# Mutating a nanobody against a fungal EthD domain protein

The target was an EthD domain-containing protein from Eurotiomycetes: MASHARQPYIRIQWFLKRKEGMSPEHFHAYWAKEHADFALSLPGFKQIAKRYTQYQEKAKVLGLPLIVGSDGQPFDGTAEMLVESVEEYVKHMSQDEIVQAIIKDAANFMGEGAHVMVGYETLQLGEPVPGLPKDNHFRL

The starting binder was a nanobody (VHH): QLQLVESGGGLVQAGGSLRLSCTASGSVWIQGWFRQGPGKEREFVAYINVDTGSTYYADSVKGRFTISRDNAKNTLYLQMNSLKSEDTAVYYCAAVRSVFTWPWVWGKGTRVTVSS

In silico complex, binder last:
Amino acid sequence: MASHARQPYIRIQWFLKRKEGMSPEHFHAYWAKEHADFALSLPGFKQIAKRYTQYQEKAKVLGLPLIVGSDGQPFDGTAEMLVESVEEYVKHMSQDEIVQAIIKDAANFMGEGAHVMVGYETLQLGEPVPGLPKDNHFRL
Amino acid sequence: QLQLVESGGGLVQAGGSLRLSCTASGSVWIQGWFRQGPGKEREFVAYINVDTGSTYYADSVKGRFTISRDNAKNTLYLQMNSLKSEDTAVYYCAAVRSVFTWPWVWGKGTRVTVSS
Repeated sequence: MASHARQPYIRIQWFLKRKEGMSPEHFHAYWAKEHADFALSLPGFKQIAKRYTQYQEKAKVLGLPLIVGSDGQPFDGTAEMLVESVEEYVKHMSQDEIVQAIIKDAANFMGEGAHVMVGYETLQLGEPVPGLPKDNHFRL
Repeated sequence: QLQLVESGGGLVQAGGSLRLSCTASGSVWIQGWFRQGPGKEREFVAYINVDTGSTYYADSVKGRFTISRDNAKNTLYLQMNSLKSEDTAVYYCAAVRSVFTWPWVWGKGTRVTVSS
């Protein structure tokens, strides 16, 4: 397995805060089901998003801190999406119907202060993600 | 933290005009206006996509309201013409920071009262 291999896809990583006044239980339930169903129902979404996962585990499983925000406020969850083209993601997500639908759905469960990282992965150990283009062994 | 500061609200007679302004403290992808009338839920009015210049309006304001933006001043405007009593509301500036984030960030609001 080659180390330092830049993967030929882009990771979008969200760090989310729940809507003000919403219980953690309600946030996670909506996010895991209603929001996920909504996202998967968007025209073209499944063709652009090659992998979409949500981290739902609660911190008390091991007594460890779950997530801490950069301003000292914890995030309530993190989600990952792998896409082959940022340009196609931006073009798709900028369509009028999609914009209005996503903003309306987000208002049901998301609070202010979400953080987002967008970038490439460098594979240091393990196998490439199944079902995605394999790396070309390019080293950075 | 992105801050949105509204101005331009006031008292105006039915049929009159008023112009609202909203200055953003940083970069935004979408900036728009919502309003909340007495005893009502907050409702969408209009937004502009800063990257494309595309504009979108609620049916209730089409043809009467015009949204625009001065990108050099990072300021959003709402020109409200042919005002009706049902336009009476607190008008909130709102913005979405990027195509990757979707929760609206809200201003404090500016009150518009349309008298007959």

The site combined a helical stretch of the target, including Tyr89, Met93 and Ile103, with strands carrying Trp14 and Val118 and a loop around Gly111. The nanobody's CDR3 loop laid Val99, Phe100, Trp102, Pro103 and Trp104 against this largely hydrophobic surface, while its Trp29, Tyr47 and Tyr56 met the helical stretch. Numbering runs sequentially along each chain and follows no antibody scheme.

Nothing here was measured: all structures and outcomes were computed predictions. Each mutant was compared with its parent, the best design up to that point.

## Trp29→Pro/Phe100→Tyr

Due to Trp29→Pro/Phe100→Tyr, the predicted interaction was severely undermined. In the parent, Trp29 rested on target Ser94 and Val99, and Phe100 sat among target Ile12, Tyr89, Val116 and Val118. The mutant could not be placed reliably. Losing a large ring or burying a hydroxyl might each have hurt.

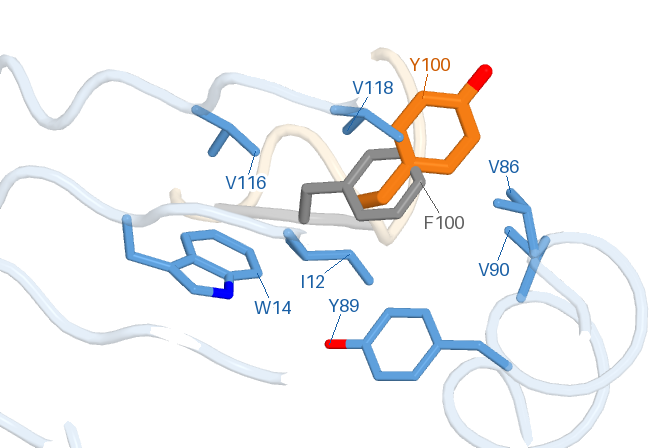
Phe100→Tyr, with the old side chain in gray, the new in orange, and target residues including Ile12, Trp14 and Tyr89 in blue. Throughout, dashed lines are the polar contacts of just the one model drawn; the description keeps to bonds found in a majority of the models.

## Val99→Leu

The Val99→Leu mutant was predicted to lose affinity. The binder's valine touched target Val90 and Met93, and leucine kept both while reaching Tyr89. The contacts did not explain the loss, though the longer side chain may have fitted less comfortably.

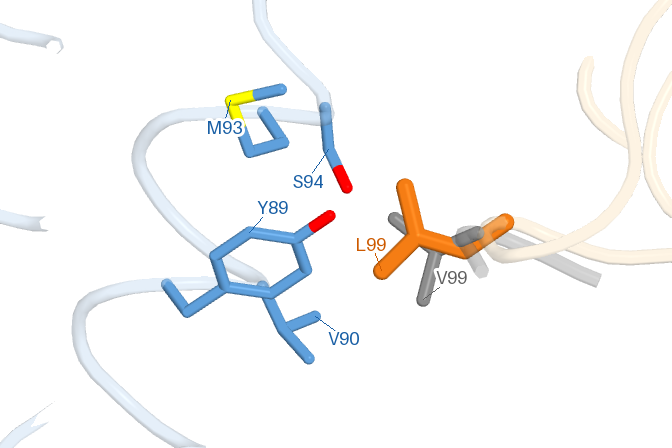
Val99→Leu beside target Tyr89, Val90, Met93 and Ser94.

## Pro103→Asp

When Pro103→Asp was introduced, modelled binding improved. Proline had leaned on target Met110 and Gly111. Aspartate lay against Glu112 and Ala114 and hydrogen-bonded to the backbone of Gly113 and Ala114, suggesting that this target loop suited a hydrogen-bond acceptor. Binder Arg97 also bonded to the Ala114 backbone, and binder Tyr47 and Trp102 reached target Ile103. This mutant became the parent.

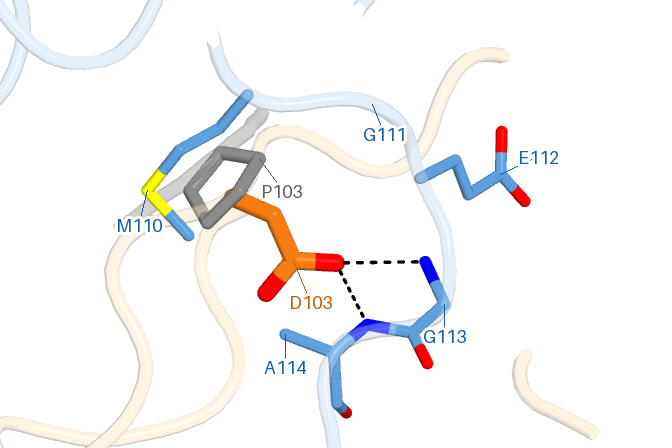
Pro103→Asp at the target loop from Met110 to Ala114.

## Trp102→Ile

Due to Trp102→Ile, the computed interaction weakened. Tryptophan had spanned target Met93, Val99, Ile102 and Ile103. Isoleucine kept only Ile102 of these and picked up Ala106 and Met110. Although hydrophobic, it was probably too small to cover the same helical surface.

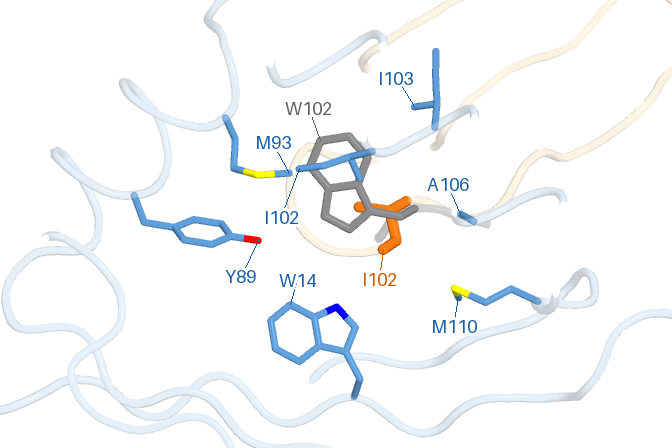
Trp102→Ile among target Met93, Ile102, Ile103, Ala106 and Met110.

## Thr52→Ser/Tyr56→Asp

The Thr52→Ser/Tyr56→Asp mutant was expected to gain affinity. Asp56 kept the tyrosine's contact with target Gln100 and added a salt bridge to Lys104. Ser52 grazed target Asp96, where threonine had made no lasting contact. Elsewhere, binder Phe34 and Phe44 joined the interface and Trp102 bonded to target Tyr89, though binder Arg97 lost its hydrogen bond. The charge pair was a plausible cause, but neither mutation was tested alone. Both were carried forward.

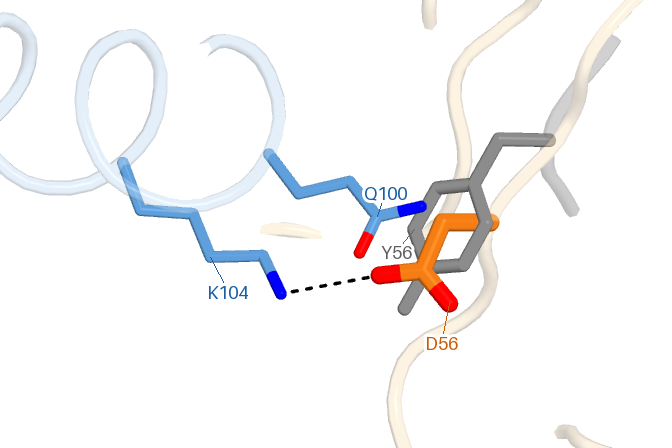
Tyr56→Asp with target Gln100 and Lys104.

## Val96→Ile/Thr101→Gln

When Val96→Ile/Thr101→Gln entered the parent, predicted binding improved. Both old residues had only brushed the target. Ile96 now settled against target Ile103, and Gln101 hydrogen-bonded to the backbone of target Ala114. Extra reach may have helped at either position, and the double mutant became the parent.

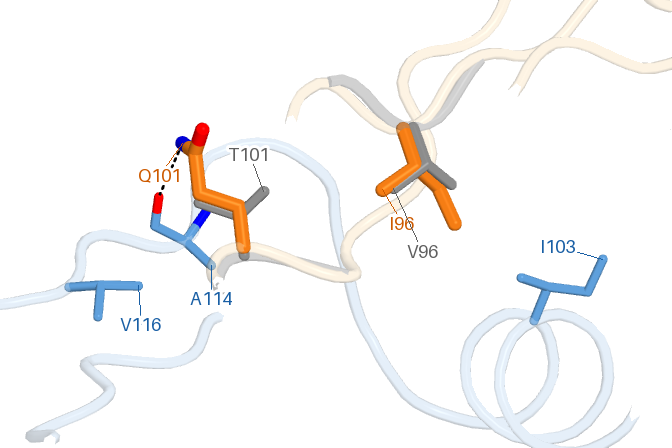
Val96→Ile and Thr101→Gln near target Ile103, Ala114 and Val116.

## Arg97→Leu/Trp102→Leu

Due to Arg97→Leu/Trp102→Leu, the modelled interaction was badly undermined. Leu102 still touched target Ile102 but lost Met93, Ile103 and the hydrogen bond to Tyr89, which a leucine side chain cannot make. Leu97 gave up only faint contacts with target Gly113 and Ala114. Given the earlier isoleucine result, the missing tryptophan was the likelier problem.

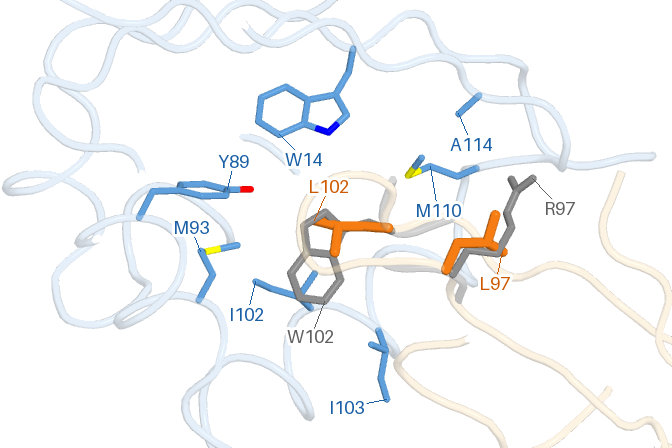
Arg97→Leu and Trp102→Leu with target Tyr89, Met93, Ile102, Ile103 and Ala114.

## Gln101→Asp/Trp102→Phe

The Gln101→Asp/Trp102→Phe mutant was predicted to lose much of its affinity. No dependable bound structure emerged. In the parent, Gln101 and Trp102 had hydrogen-bonded to target Ala114 and Tyr89, respectively. Aspartate is shorter than glutamine and phenylalanine lacks the indole NH, so either could have cost a bond.

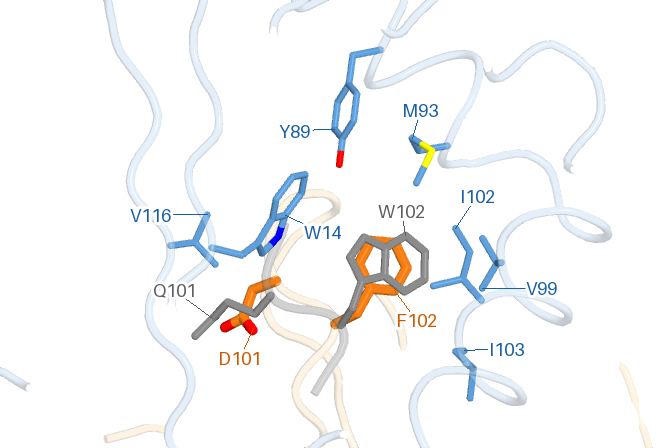
Gln101→Asp and Trp102→Phe with target Trp14, Tyr89, Met93 and Val116.

## Tyr47→Leu/Ile96→Phe

When Tyr47→Leu/Ile96→Phe was introduced, computed binding declined sharply. Leu47 retained target Gln100 and Ile103 but no longer reached target Val99. Phe96 touched target Ile103 just as isoleucine had, so its extra bulk found no new partner. This pair alone could not show which change mattered.

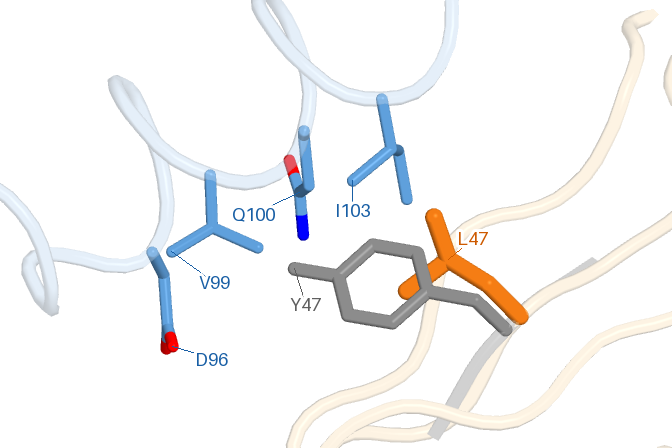
Tyr47→Leu facing target Asp96, Val99, Gln100 and Ile103.

## Asp56→Tyr/Asp103→Pro

Due to Asp56→Tyr/Asp103→Pro, which restored two starting residues, the predicted interaction became far weaker. Tyr56 kept target Gln100 but lost the salt bridge to Lys104. Pro103 touched target Met110, Gly111 and Ala114 without the aspartate's hydrogen bonds. Packing alone apparently could not replace these polar links.

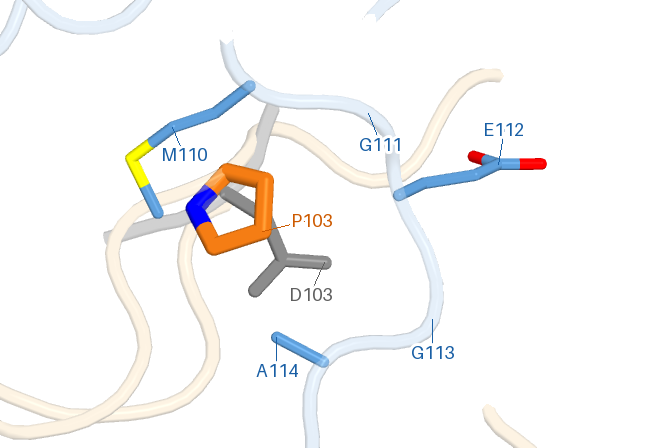
Asp103→Pro alongside target Met110 through Ala114.

## Tyr47→Leu

The single Tyr47→Leu mutant showed a large loss of predicted affinity. Leucine again kept target Gln100 and Ile103 while missing target Val99. This mutation was therefore damaging without Phe96, perhaps because it lacked the tyrosine's reach across the helix.

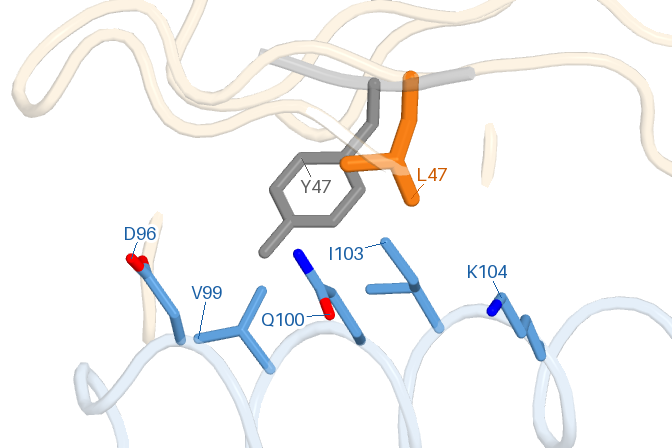
Tyr47→Leu near target Val99, Gln100, Ile103 and Lys104.

## Trp29→Ser/Tyr47→Phe

With Trp29→Ser/Tyr47→Phe in the parent, modelled binding fell steeply. Ser29 lost the tryptophan's hold on target Ser94 and Val99, and Phe47 missed that same valine despite keeping a ring. New contacts from binder Asn49, Ser52 and Ser54 to target Asp96 did not compensate. The cost of removing the hydroxyl could not be separated from that of removing Trp29.

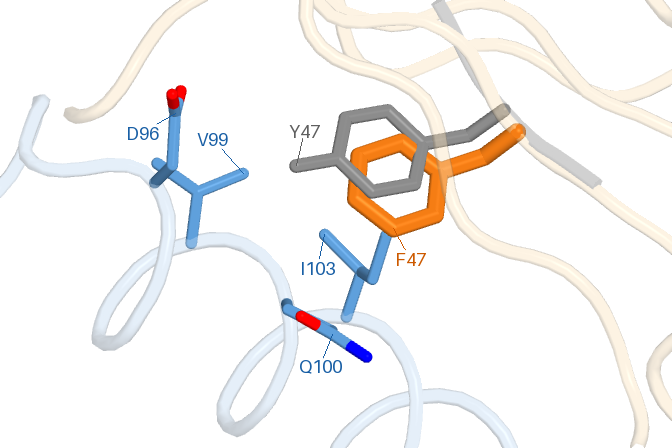
Tyr47→Phe beside target Asp96, Val99, Gln100 and Ile103.

## Val105→His

Val105→His left the computed strength of the interaction about the same. Histidine kept the valine's contact with target Glu112 and added a hydrogen bond to it, while binder Trp106 lost its backbone bond to that residue. The two effects may have cancelled, and the parent kept valine.

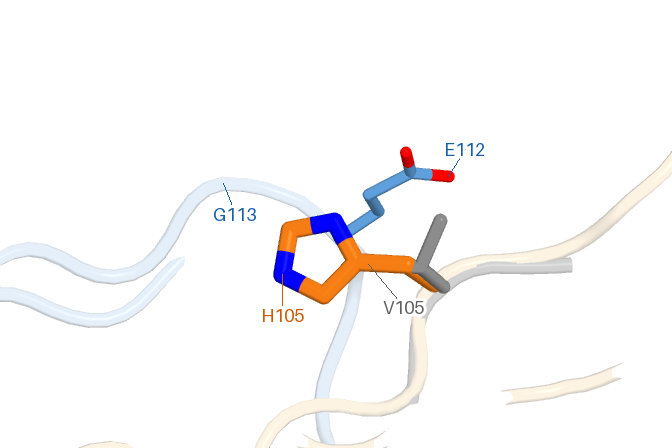
Val105→His next to target Glu112 and Gly113.

## Thr55→Val/Asp56→Glu

The Thr55→Val/Asp56→Glu mutant was expected to lose affinity. Val55 dropped a marginal contact with target Gln100. Glu56 hydrogen-bonded to that glutamine but made no salt bridge to target Lys104. The charge's placement may therefore have mattered, although position 55 could also have contributed.

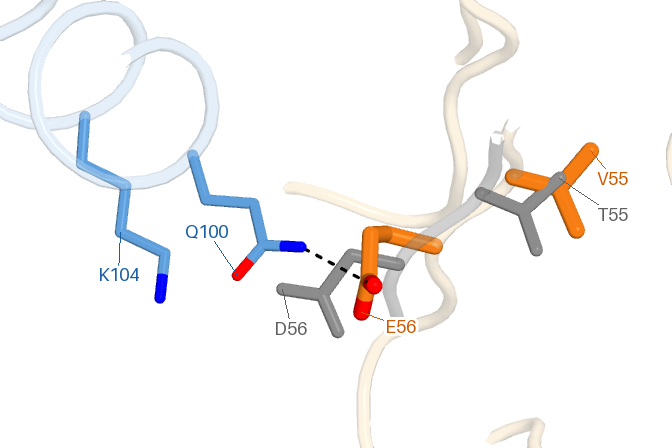
Thr55→Val and Asp56→Glu with target Gln100 and Lys104.

## Tyr47→Ile

When Tyr47→Ile was introduced, predicted binding declined heavily. Isoleucine held on to target Ile103 but lost both Val99 and Gln100 on the helix. Like leucine, it seemed a poor substitute for the long, flat tyrosine.

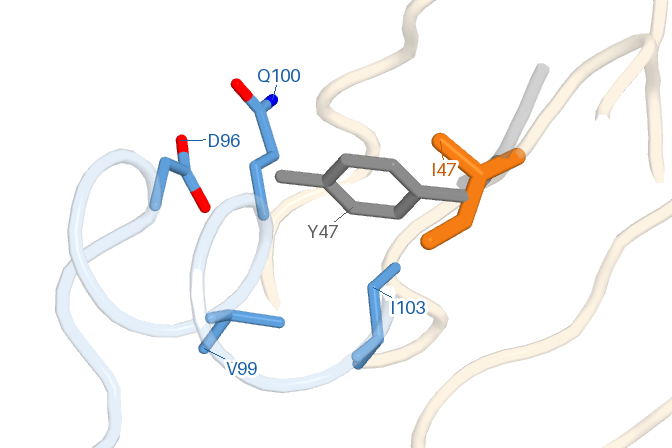
Tyr47→Ile opposite target Asp96, Val99, Gln100 and Ile103.

## Phe100→Ser/Asp103→Ser

Due to Phe100→Ser/Asp103→Ser, the modelled interaction was greatly weakened. Phe100 had nestled among target Val86, Tyr89, Val90 and Val118, with a backbone hydrogen bond to Trp14, whereas Ser100 made no stable contact. Ser103 merely skimmed target Ala114, without the aspartate's bonds. A hydrophobic anchor and a polar one disappeared together, and both losses probably counted.

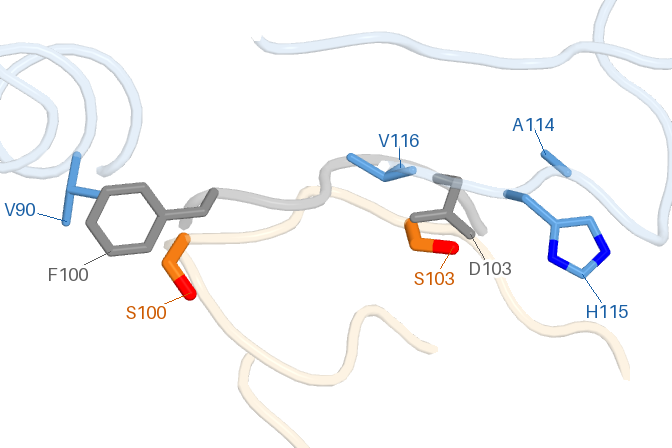
Phe100→Ser and Asp103→Ser, with the old binder overlaid on the new pose, near target Val90, Ala114, His115 and Val116.

## Trp29→Thr/Phe100→Ile

The Trp29→Thr/Phe100→Ile mutant had far lower predicted affinity. Thr29 lost target Ser94 and Val99. Ile100 kept target Tyr89, Val118 and the backbone bond to Trp14, but exchanged Val86 and Val90 for Ile12. Added contacts with target Asp96 again failed to compensate. Either missing aromatic could have been responsible.

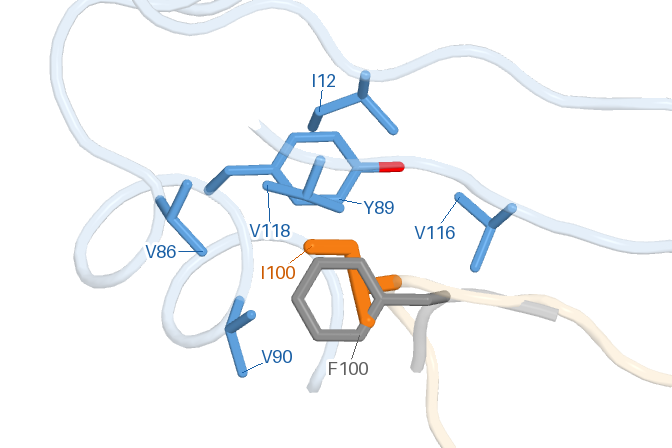
Phe100→Ile among target Ile12, Val86, Tyr89, Val90 and Val118.

## What this target wants from a binder

The best design carried Thr52→Ser/Tyr56→Asp/Val96→Ile/Thr101→Gln/Pro103→Asp. It had a confidently modelled interface and was predicted to bind far better than the starting nanobody.

Its sequence was: QLQLVESGGGLVQAGGSLRLSCTASGSVWIQGWFRQGPGKEREFVAYINVDSGSTDYADSVKGRFTISRDNAKNTLYLQMNSLKSEDTAVYYCAAIRSVFQWDWVWGKGTRVTVSS

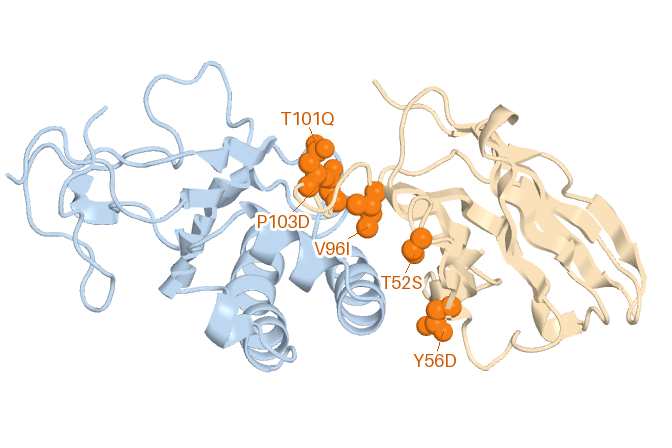
The final complex, with the target in pale blue, the binder in pale orange and side chains that differ from the start as orange spheres.

The predictions favored an aromatic core on the binder: Phe100 between the target's strands and helical surface, Trp102 against target Tyr89, Met93, Ile102 and Ile103, and Tyr47 and Trp29 around target Val99. Single mutations supported Tyr47 and Trp102, while the evidence for Trp29 and Phe100 came only from pairs. At binder position 99, valine was preferred to leucine.

Around that core, they favored well-placed polar groups. The clearest was binder Asp103, bonded to the backbone of target Gly113 and Ala114. Binder Asp56 facing target Lys104, Gln101 reaching target Ala114, and the hydrophobic Ile96 on target Ile103 all arrived in favorable pairs, so their individual worth remained uncertain.

The changes to avoid were those that shrank the core aromatics or removed the aspartates' polar links. An added contact did not by itself raise predicted affinity, as leucine at binder position 99 and histidine at 105 showed.